# Minibinder changes against a Nocardiopsis UspA family protein

The target is a nucleotide-binding universal stress UspA family protein from Nocardiopsis, possibly a single domain of it.

Target sequence: MSGPRPDPDRGGPVPVPRPPDAPLTPRAAKVLHEAARLAGLHGIPERDGRPVVGVEHLFLAILAEEDGVPVQVLRDEIDLHRAIDLVLQAMTSEQYLRAPRSQPGADRPAPGS

Starting binder: SAYLEAMARVVALLNREMIAQGFSPEERRRFRRQMREVLDEARRESPTPLDALAAVVDRLAELYPGINPEAFERARRIVAEVRARN

Structure prediction before any mutation:
Amino acid sequence: MSGPRPDPDRGGPVPVPRPPDAPLTPRAAKVLHEAARLAGLHGIPERDGRPVVGVEHLFLAILAEEDGVPVQVLRDEIDLHRAIDLVLQAMTSEQYLRAPRSQPGADRPAPGS
Amino acid sequence: SAYLEAMARVVALLNREMIAQGFSPEERRRFRRQMREVLDEARRESPTPLDALAAVVDRLAELYPGINPEAFERARRIVAEVRARN
């Protein structure tokens, strides 16, 4: 007989451990804010939900932060505008739009039909 | 960044319009390739990334008369709005 425990399958994905509270620089906080704004703009159609922030939104927000170390190092080494273009256009592809992260509650409909 | 904001809004707008108009995934892939080609050329010819994007929107409107022209007008407005906030 199973012991009484919170049902982990009911909570969805397994939580990822994170480090103890680490403060963010103002620039990092700005990047997180911009990633969320971009997710709202390029959100995959949601069910009852808000757009989900993905790695693609974090990456774009980092590239938009011109004073950040990544841009300061890379802007003379690669074409950052083309990198932005490629990522944004990939986010309009059918494969991206069907990605599982856009349907986190895609608990299956009842079997049958 | 002004370029990221304008580009993100334009790409999202045009993709939503093409989906709403029933463009197939293959037609949308061809559009993306065309947009990259046009954007690469415009970047070589334009003084700033926003000027290049404005030129791209105008060029795509010419190349794609089957896309609702109101979508391209909204795209032009996005670029103009972002430029004015510069």

All structures and binding effects here come from computation, and none has been measured.

## Binder contacts around target D85 and E94

The first candidate is E5Q+P25L+R43I. In the starting design, the first incumbent, binder E5 grazes target R37, P25 rests against target E94, and R43 forms a salt bridge with target D85 while lying near the like charge of R82. Computed binding goes down sharply, and the binder has no reliable placement. Isoleucine cannot replace the salt bridge, a plausible cause, though the changes are not separated.

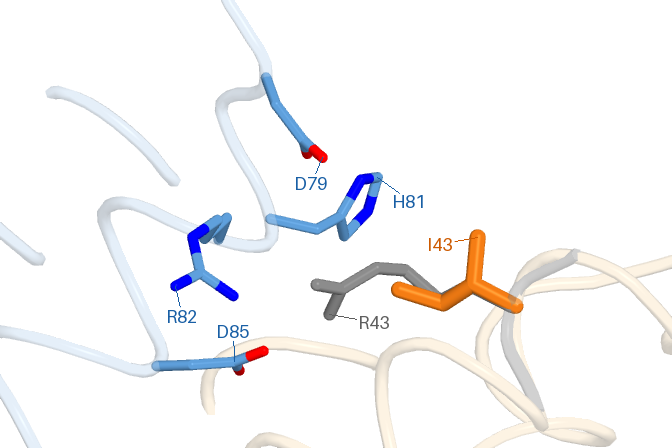
R43I laid onto the earlier pose near target D79, H81, R82 and D85, with the old side chain gray, the new one orange and target residues blue. Only one of the repeated predictions is pictured each time, with dashes for its possible hydrogen bonds; the text follows the consensus of the predictions, so the two can differ.

L4P+R28M+R43N follows. Binder L4, in helix 1, packs against target L60, A64 and I84. R28, in helix 2, hydrogen-bonds to the backbone of target T92 and pairs with E94, and R43 pairs with target D85. The candidate is far inferior by the score. Its docking is uncertain: proline may distort helix 1, and both salt bridges lose their positive partner.

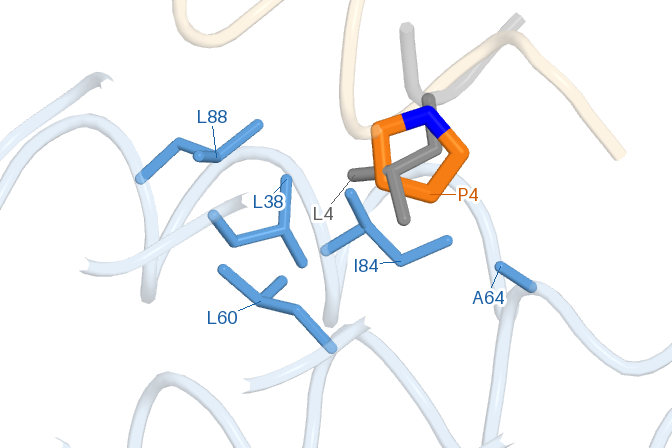
L4P beside target L38, L60, A64, I84 and L88.

In A8R+R28Y+L39R, the replacement of R28 comes with changes at binder A8, which touches target L88 and makes a backbone hydrogen bond to H42, and at binder L39, which lies against target D85. The predicted effect is strongly negative, with no dependable pose. Arginine may be too large for alanine's place, but any of these changes could be responsible.

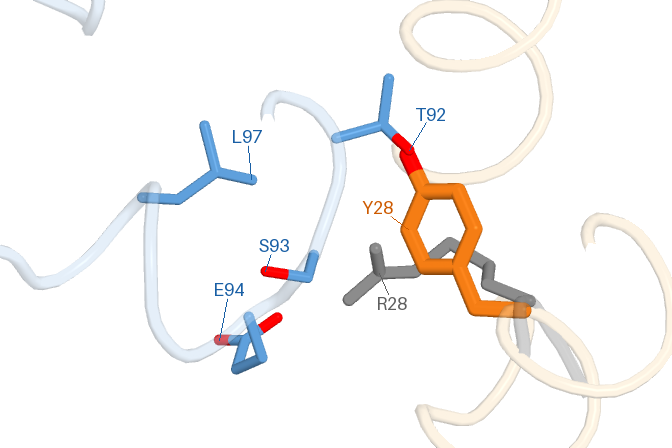
R28Y laid onto the earlier pose near target T92, S93, E94 and L97.

A8M+V11A+R28K enlarges binder A8, trims V11, which packs against target H42, and keeps a positive charge at position 28. The calculation disfavors it and settles on no clear arrangement. Moving bulk along helix 1 may spoil its fit against target H42 and L88.

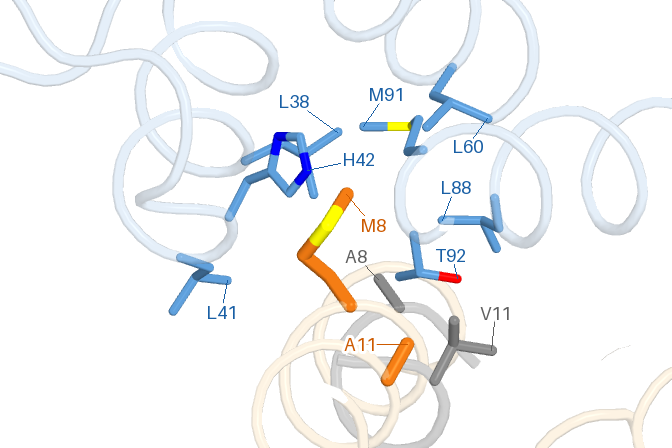
A8M and V11A near target L38, L41, H42, L60, L88, M91 and T92.

R28N alone replaces the binder arginine that reaches target T92 and E94 with a short, neutral amide. Computed binding goes down, and the pose becomes uncertain. In this design, the arginine's reach or charge seems to help locate helix 2.

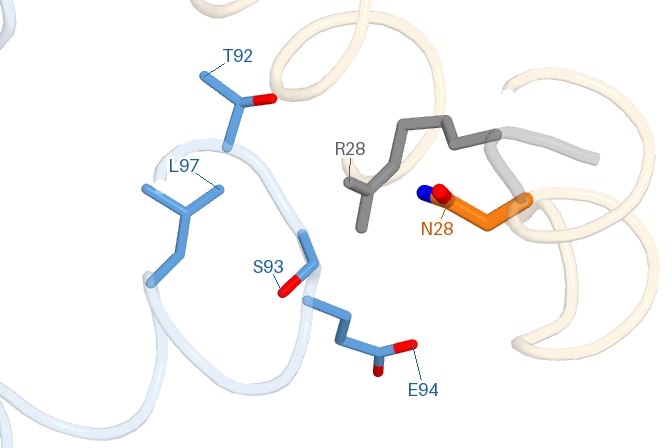
R28N near target T92, S93, E94 and L97.

R28K tests lysine alone against the same target residues, T92 and E94. It is about level by the score, so the starting design remains the incumbent. Lysine keeps the E94 salt bridge but drops the T92 hydrogen bond, and binder R16 loses its bond to the backbone of target L41. A long cation appears sufficient here, which suggests that the helix 1 changes were the trouble in A8M+V11A+R28K.

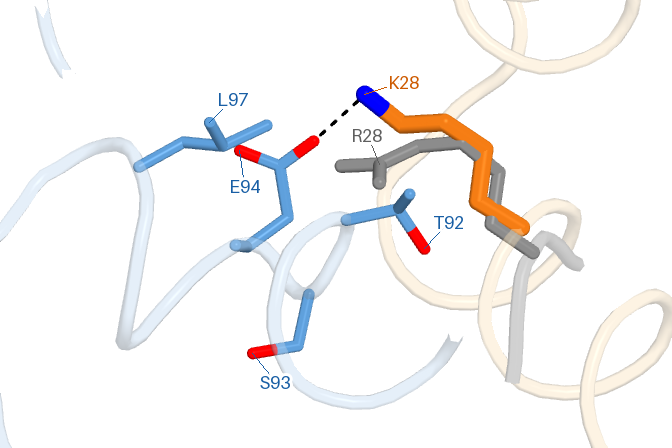
R28K near target T92, S93, E94 and L97.

## Helix 1 near target H42 and L88

A12N+T48S changes binder A12, which packs against target H42, and T48, a loop residue with no lasting target contact. The calculation favors this candidate, and it becomes the incumbent. N12 still lies against H42. Elsewhere, binder R32 gains a backbone hydrogen bond to target Q89 and R43 a salt bridge with target D79, while the binder's L4, V11 and R16 lose contacts with target A64, H42 and L41, respectively. A small reseating may be responsible, but the contacts do not single out either change.

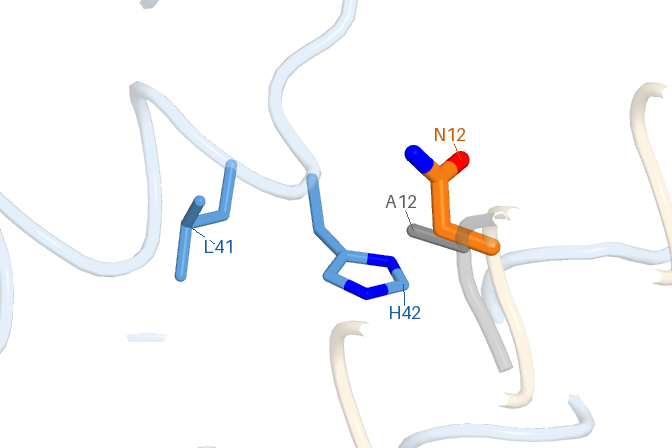
A12N beside target L41 and H42.

V11F puts an aromatic ring where binder V11 now only brushes target L88 and T92. Computed binding falls steeply, and no trustworthy complex emerges. The rigid ring may not fit the space between the helices.

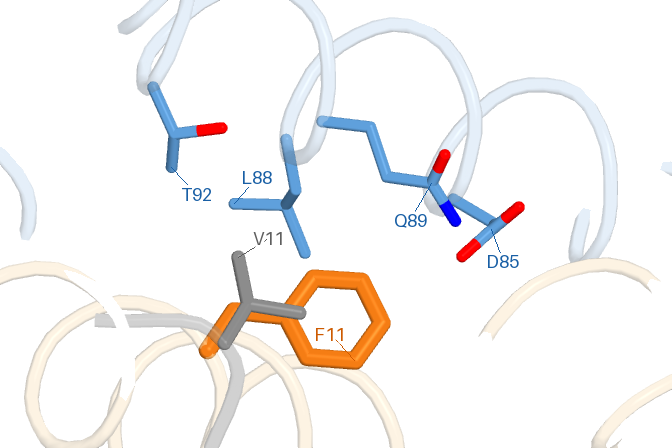
V11F near target D85, L88, Q89 and T92.

V11A+L39D shrinks that same valine and puts an acid at binder L39, which rests on target D85. The predicted effect is large and negative, leaving the binder's position unresolved. Repulsion between the aspartates is a likely contributor, and alanine also offers less surface to target L88 and T92.

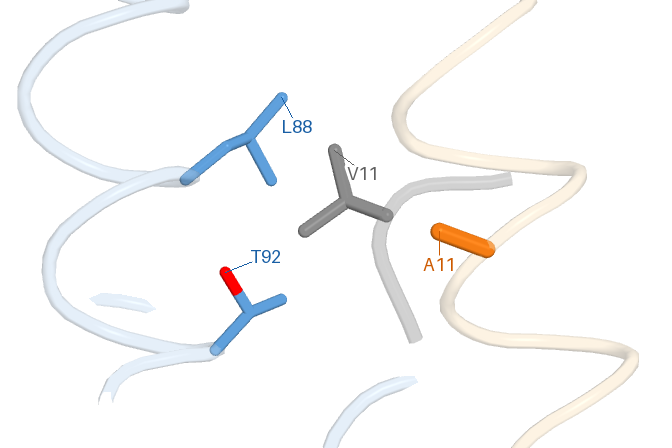
V11A near target L88 and T92.

Next is S1D+N12Y+P49D. Binder S1 touches target A64, N12 touches target H42, and P49, in helix 3, touches target H81. This candidate is inferior by the score. Y12 spreads across target L41, H42, L88 and M91, and both aspartates hydrogen-bond to H81. However, binder D1 sits near target E66, D49 sits near target D79, and the salt bridge from binder R43 to D79 disappears. Like-charge repulsion may outweigh the added packing.

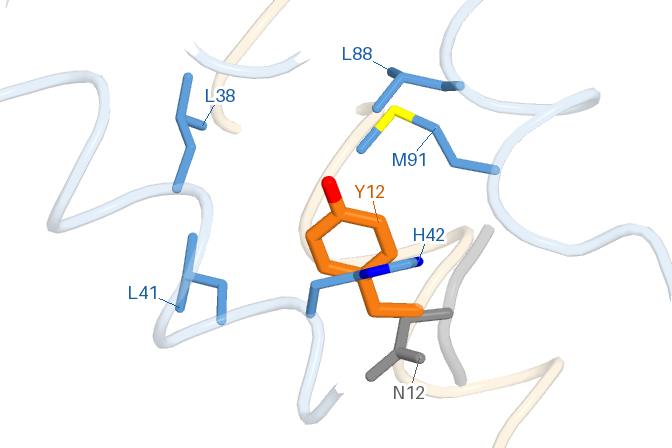
N12Y among target L38, L41, H42, L88 and M91.

## The target helix from H81 to S93

R32L changes a helix 2 residue that packs against target Q89 and S93 and makes a backbone hydrogen bond to Q89. Computed binding goes up, and R32L joins A12N+T48S in the incumbent. Leucine packs against Q89 and T92, while binder R36, a turn away, now lies along target D85 and L86 and hydrogen-bonds to Q89. Binder Y3 and L39 lose packing on D85, and R43 loses its bridge to target D79. A compact hydrophobic side chain probably suits this uncharged patch and may free R36 to settle.

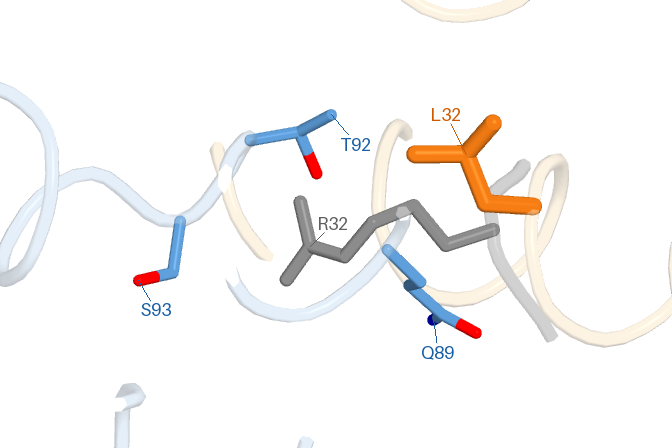
R32L against target Q89, T92 and S93.

R9T+R36K alters binder R9, in marginal contact with target H42, and R36, with its new contacts to target D85, L86 and Q89. The calculation strongly disfavors the pair and cannot place the binder with confidence. Lysine keeps the charge but lacks arginine's flat, hydrogen-bonding head. Threonine could also weaken helix 1, so the cause remains open.

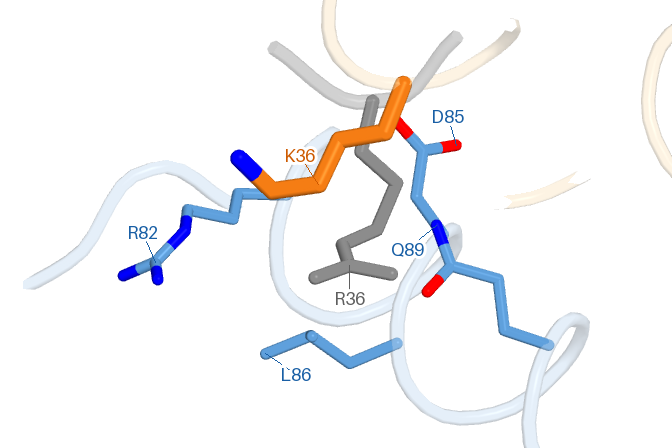
R36K near target R82, D85, L86 and Q89.

Y3W+L4I changes the start of helix 1. Binder Y3 packs against target H81 and I84 and hydrogen-bonds to D85, while L4 contacts target L38 and L60. By the score, the result is far inferior. Tryptophan keeps the packing but lacks the bond to D85, and isoleucine contacts target L63, A64 and I84 instead. Binder S1 and E5 gain contacts, but M7 comes away from target D85 and A8 from target L88. The lost hydrogen bond and the altered seating may both matter.

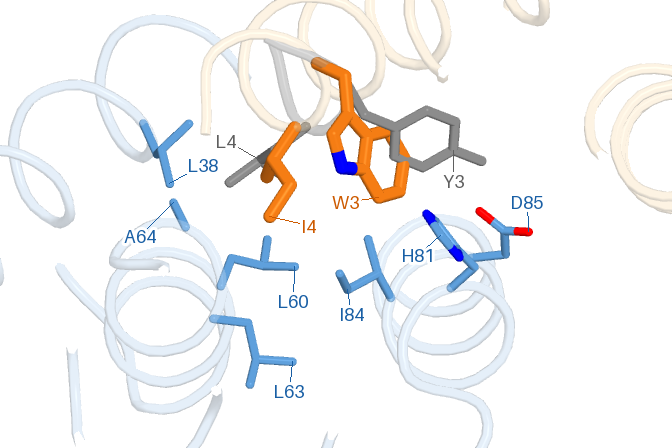
Y3W and L4I among target L38, L60, L63, A64, H81, I84 and D85.

R36Y alone replaces the binder arginine that spans target D85, L86 and Q89. The predicted effect is strongly negative. Tyrosine packs against D85 and Q89 and bonds to the Q89 backbone, but no longer reaches L86. Binder M7, A8 and R28 also lose contacts with target D85, L88 and T92, respectively. The stiff, neutral ring seems to disturb both helices where arginine could bend to fit.

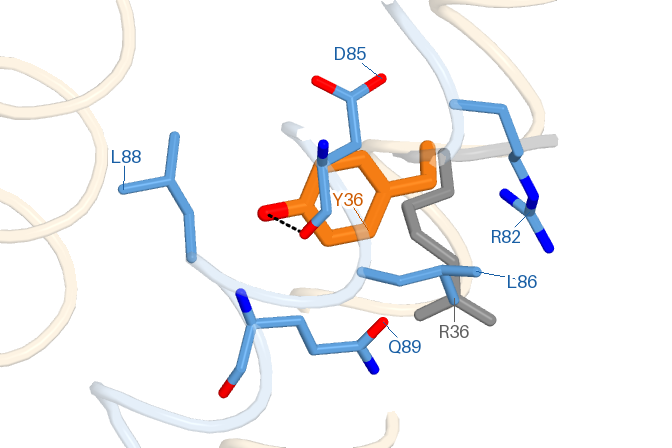
R36Y near target R82, D85, L86, L88 and Q89.

## Around target T92 and Y96

V11M+R28N+G66D involves binder V11, barely reaching target L88 and T92; R28, bonded to the backbone of target T92; and G66, a loop residue without steady target contact. The candidate is superior by the score and takes over as incumbent.

The pose shifts. Binder M11 packs against target L88, Q89 and T92, N28 lies against target Y96, and D66 just reaches target R108. Binder N12 and N15 hydrogen-bond to target Q95, and N15 also meets Y96, while M7, A8 and R36 give up some packing around target D85 and L88. Flexible methionine may fill a space that phenylalanine could not, although no change is isolated. R28N was disfavored alone in the starting design, so its effect may depend on its surroundings, or the other changes may outweigh its cost.

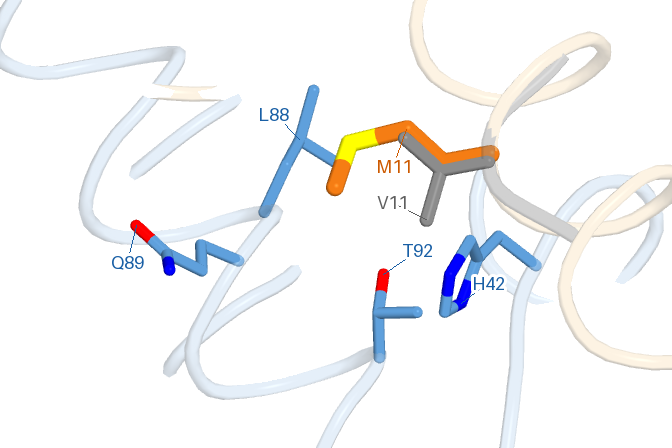
V11M near target H42, L88, Q89 and T92, with the old binder laid onto the new pose.

I19F+Q21N+S24G lies at the end of helix 1 and in the following loop. Binder I19 packs against target Y96 and A99, Q21 skims target R108, and S24 skims Y96. Computed binding goes far down, with no well-defined pose. Phenylalanine may crowd Y96, or glycine may loosen the turn.

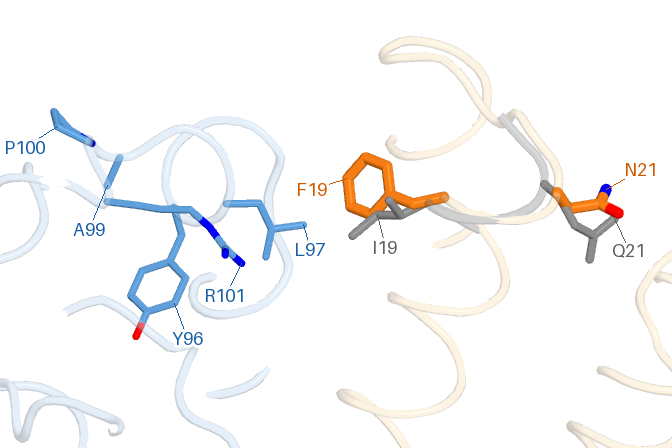
I19F and Q21N near target Y96, L97, A99, P100 and R101.

## Target Y96, Q89 and D85

M18W+R36S changes binder M18, whose backbone hydrogen-bonds to target Y96, and R36, which packs against and bonds to target Q89. The calculation disfavors it heavily, and the docking is unreliable. Serine is probably too short to reach Q89, and tryptophan's bulk may displace the end of helix 1.

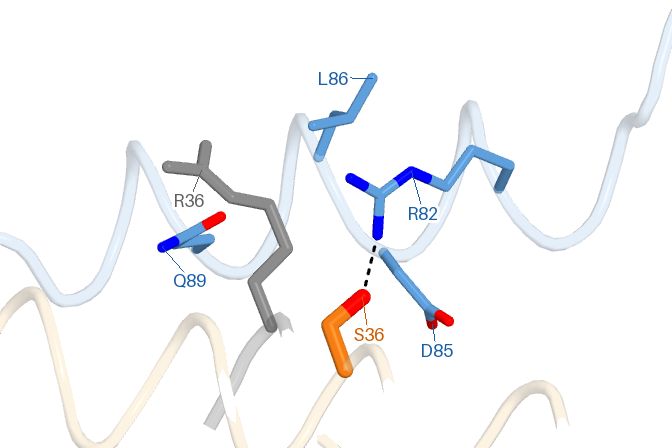
R36S near target R82, D85, L86 and Q89.

Y3F removes only the hydroxyl from binder Y3, which packs against target H81, I84 and D85 and hydrogen-bonds to D85. The predicted effect is large and negative. No convincing pose remains, although the ring is intact. Together with the bond lost in Y3W+L4I, this suggests that the hydroxyl anchors helix 1 to D85.

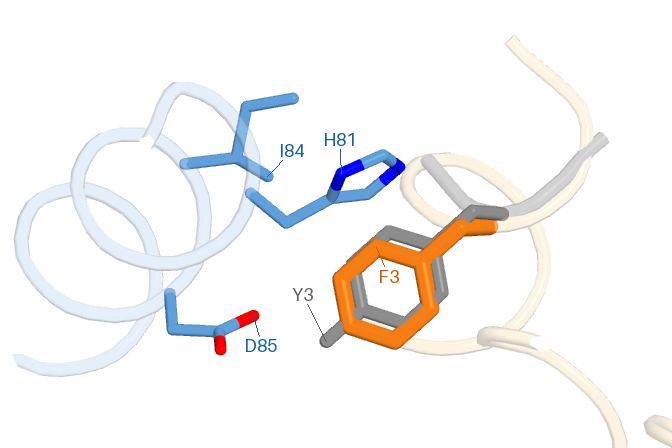
Y3F laid onto the earlier pose near target H81, I84 and D85.

## The complex and the target's preferences

The best design carries V11M+A12N+R28N+R32L+T48S+G66D. It is far superior to the start by the score, and its interface is predicted with confidence.

Final binder: SAYLEAMARVMNLLNREMIAQGFSPEENRRFLRQMREVLDEARRESPSPLDALAAVVDRLAELYPDINPEAFERARRIVAEVRARN

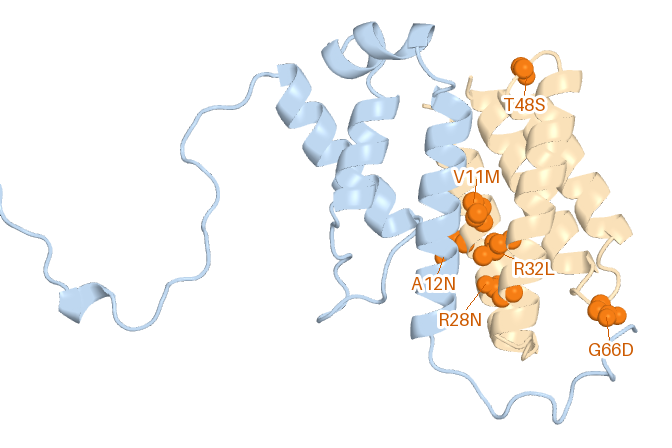
The whole final complex, with the target pale blue, the binder pale orange and the side chains that differ from the start as orange spheres.

The predictions favor a binder that lays two helices along the target from H81 to Y96. The clearest single-change evidence supports tyrosine at binder position 3, bonding to target D85; leucine at 32, against target T92 and S93; and arginine rather than tyrosine at 36, facing target Q89.

Other preferences rest on combined changes and the modelled contacts. Hydrophobic side chains at binder positions 4, 7 and 11 cover target L38, L60 and L88, with flexible methionine at 11. Asparagines at 12 and 15 bond to target Q95, while I19 and N28 pack against target Y96. Binder E5, E27, D40 and R43 complement the charges of target R37, R108, R82 and D85, respectively. Position 28 appears to want a long cation only when it faces target E94, as in the starting pose.

The predictions argue against phenylalanine at binder positions 3 and 11 and, less directly, against proline at 4, bulk at 8, replacing R43, and acids placed beside target E66, D79 or D85.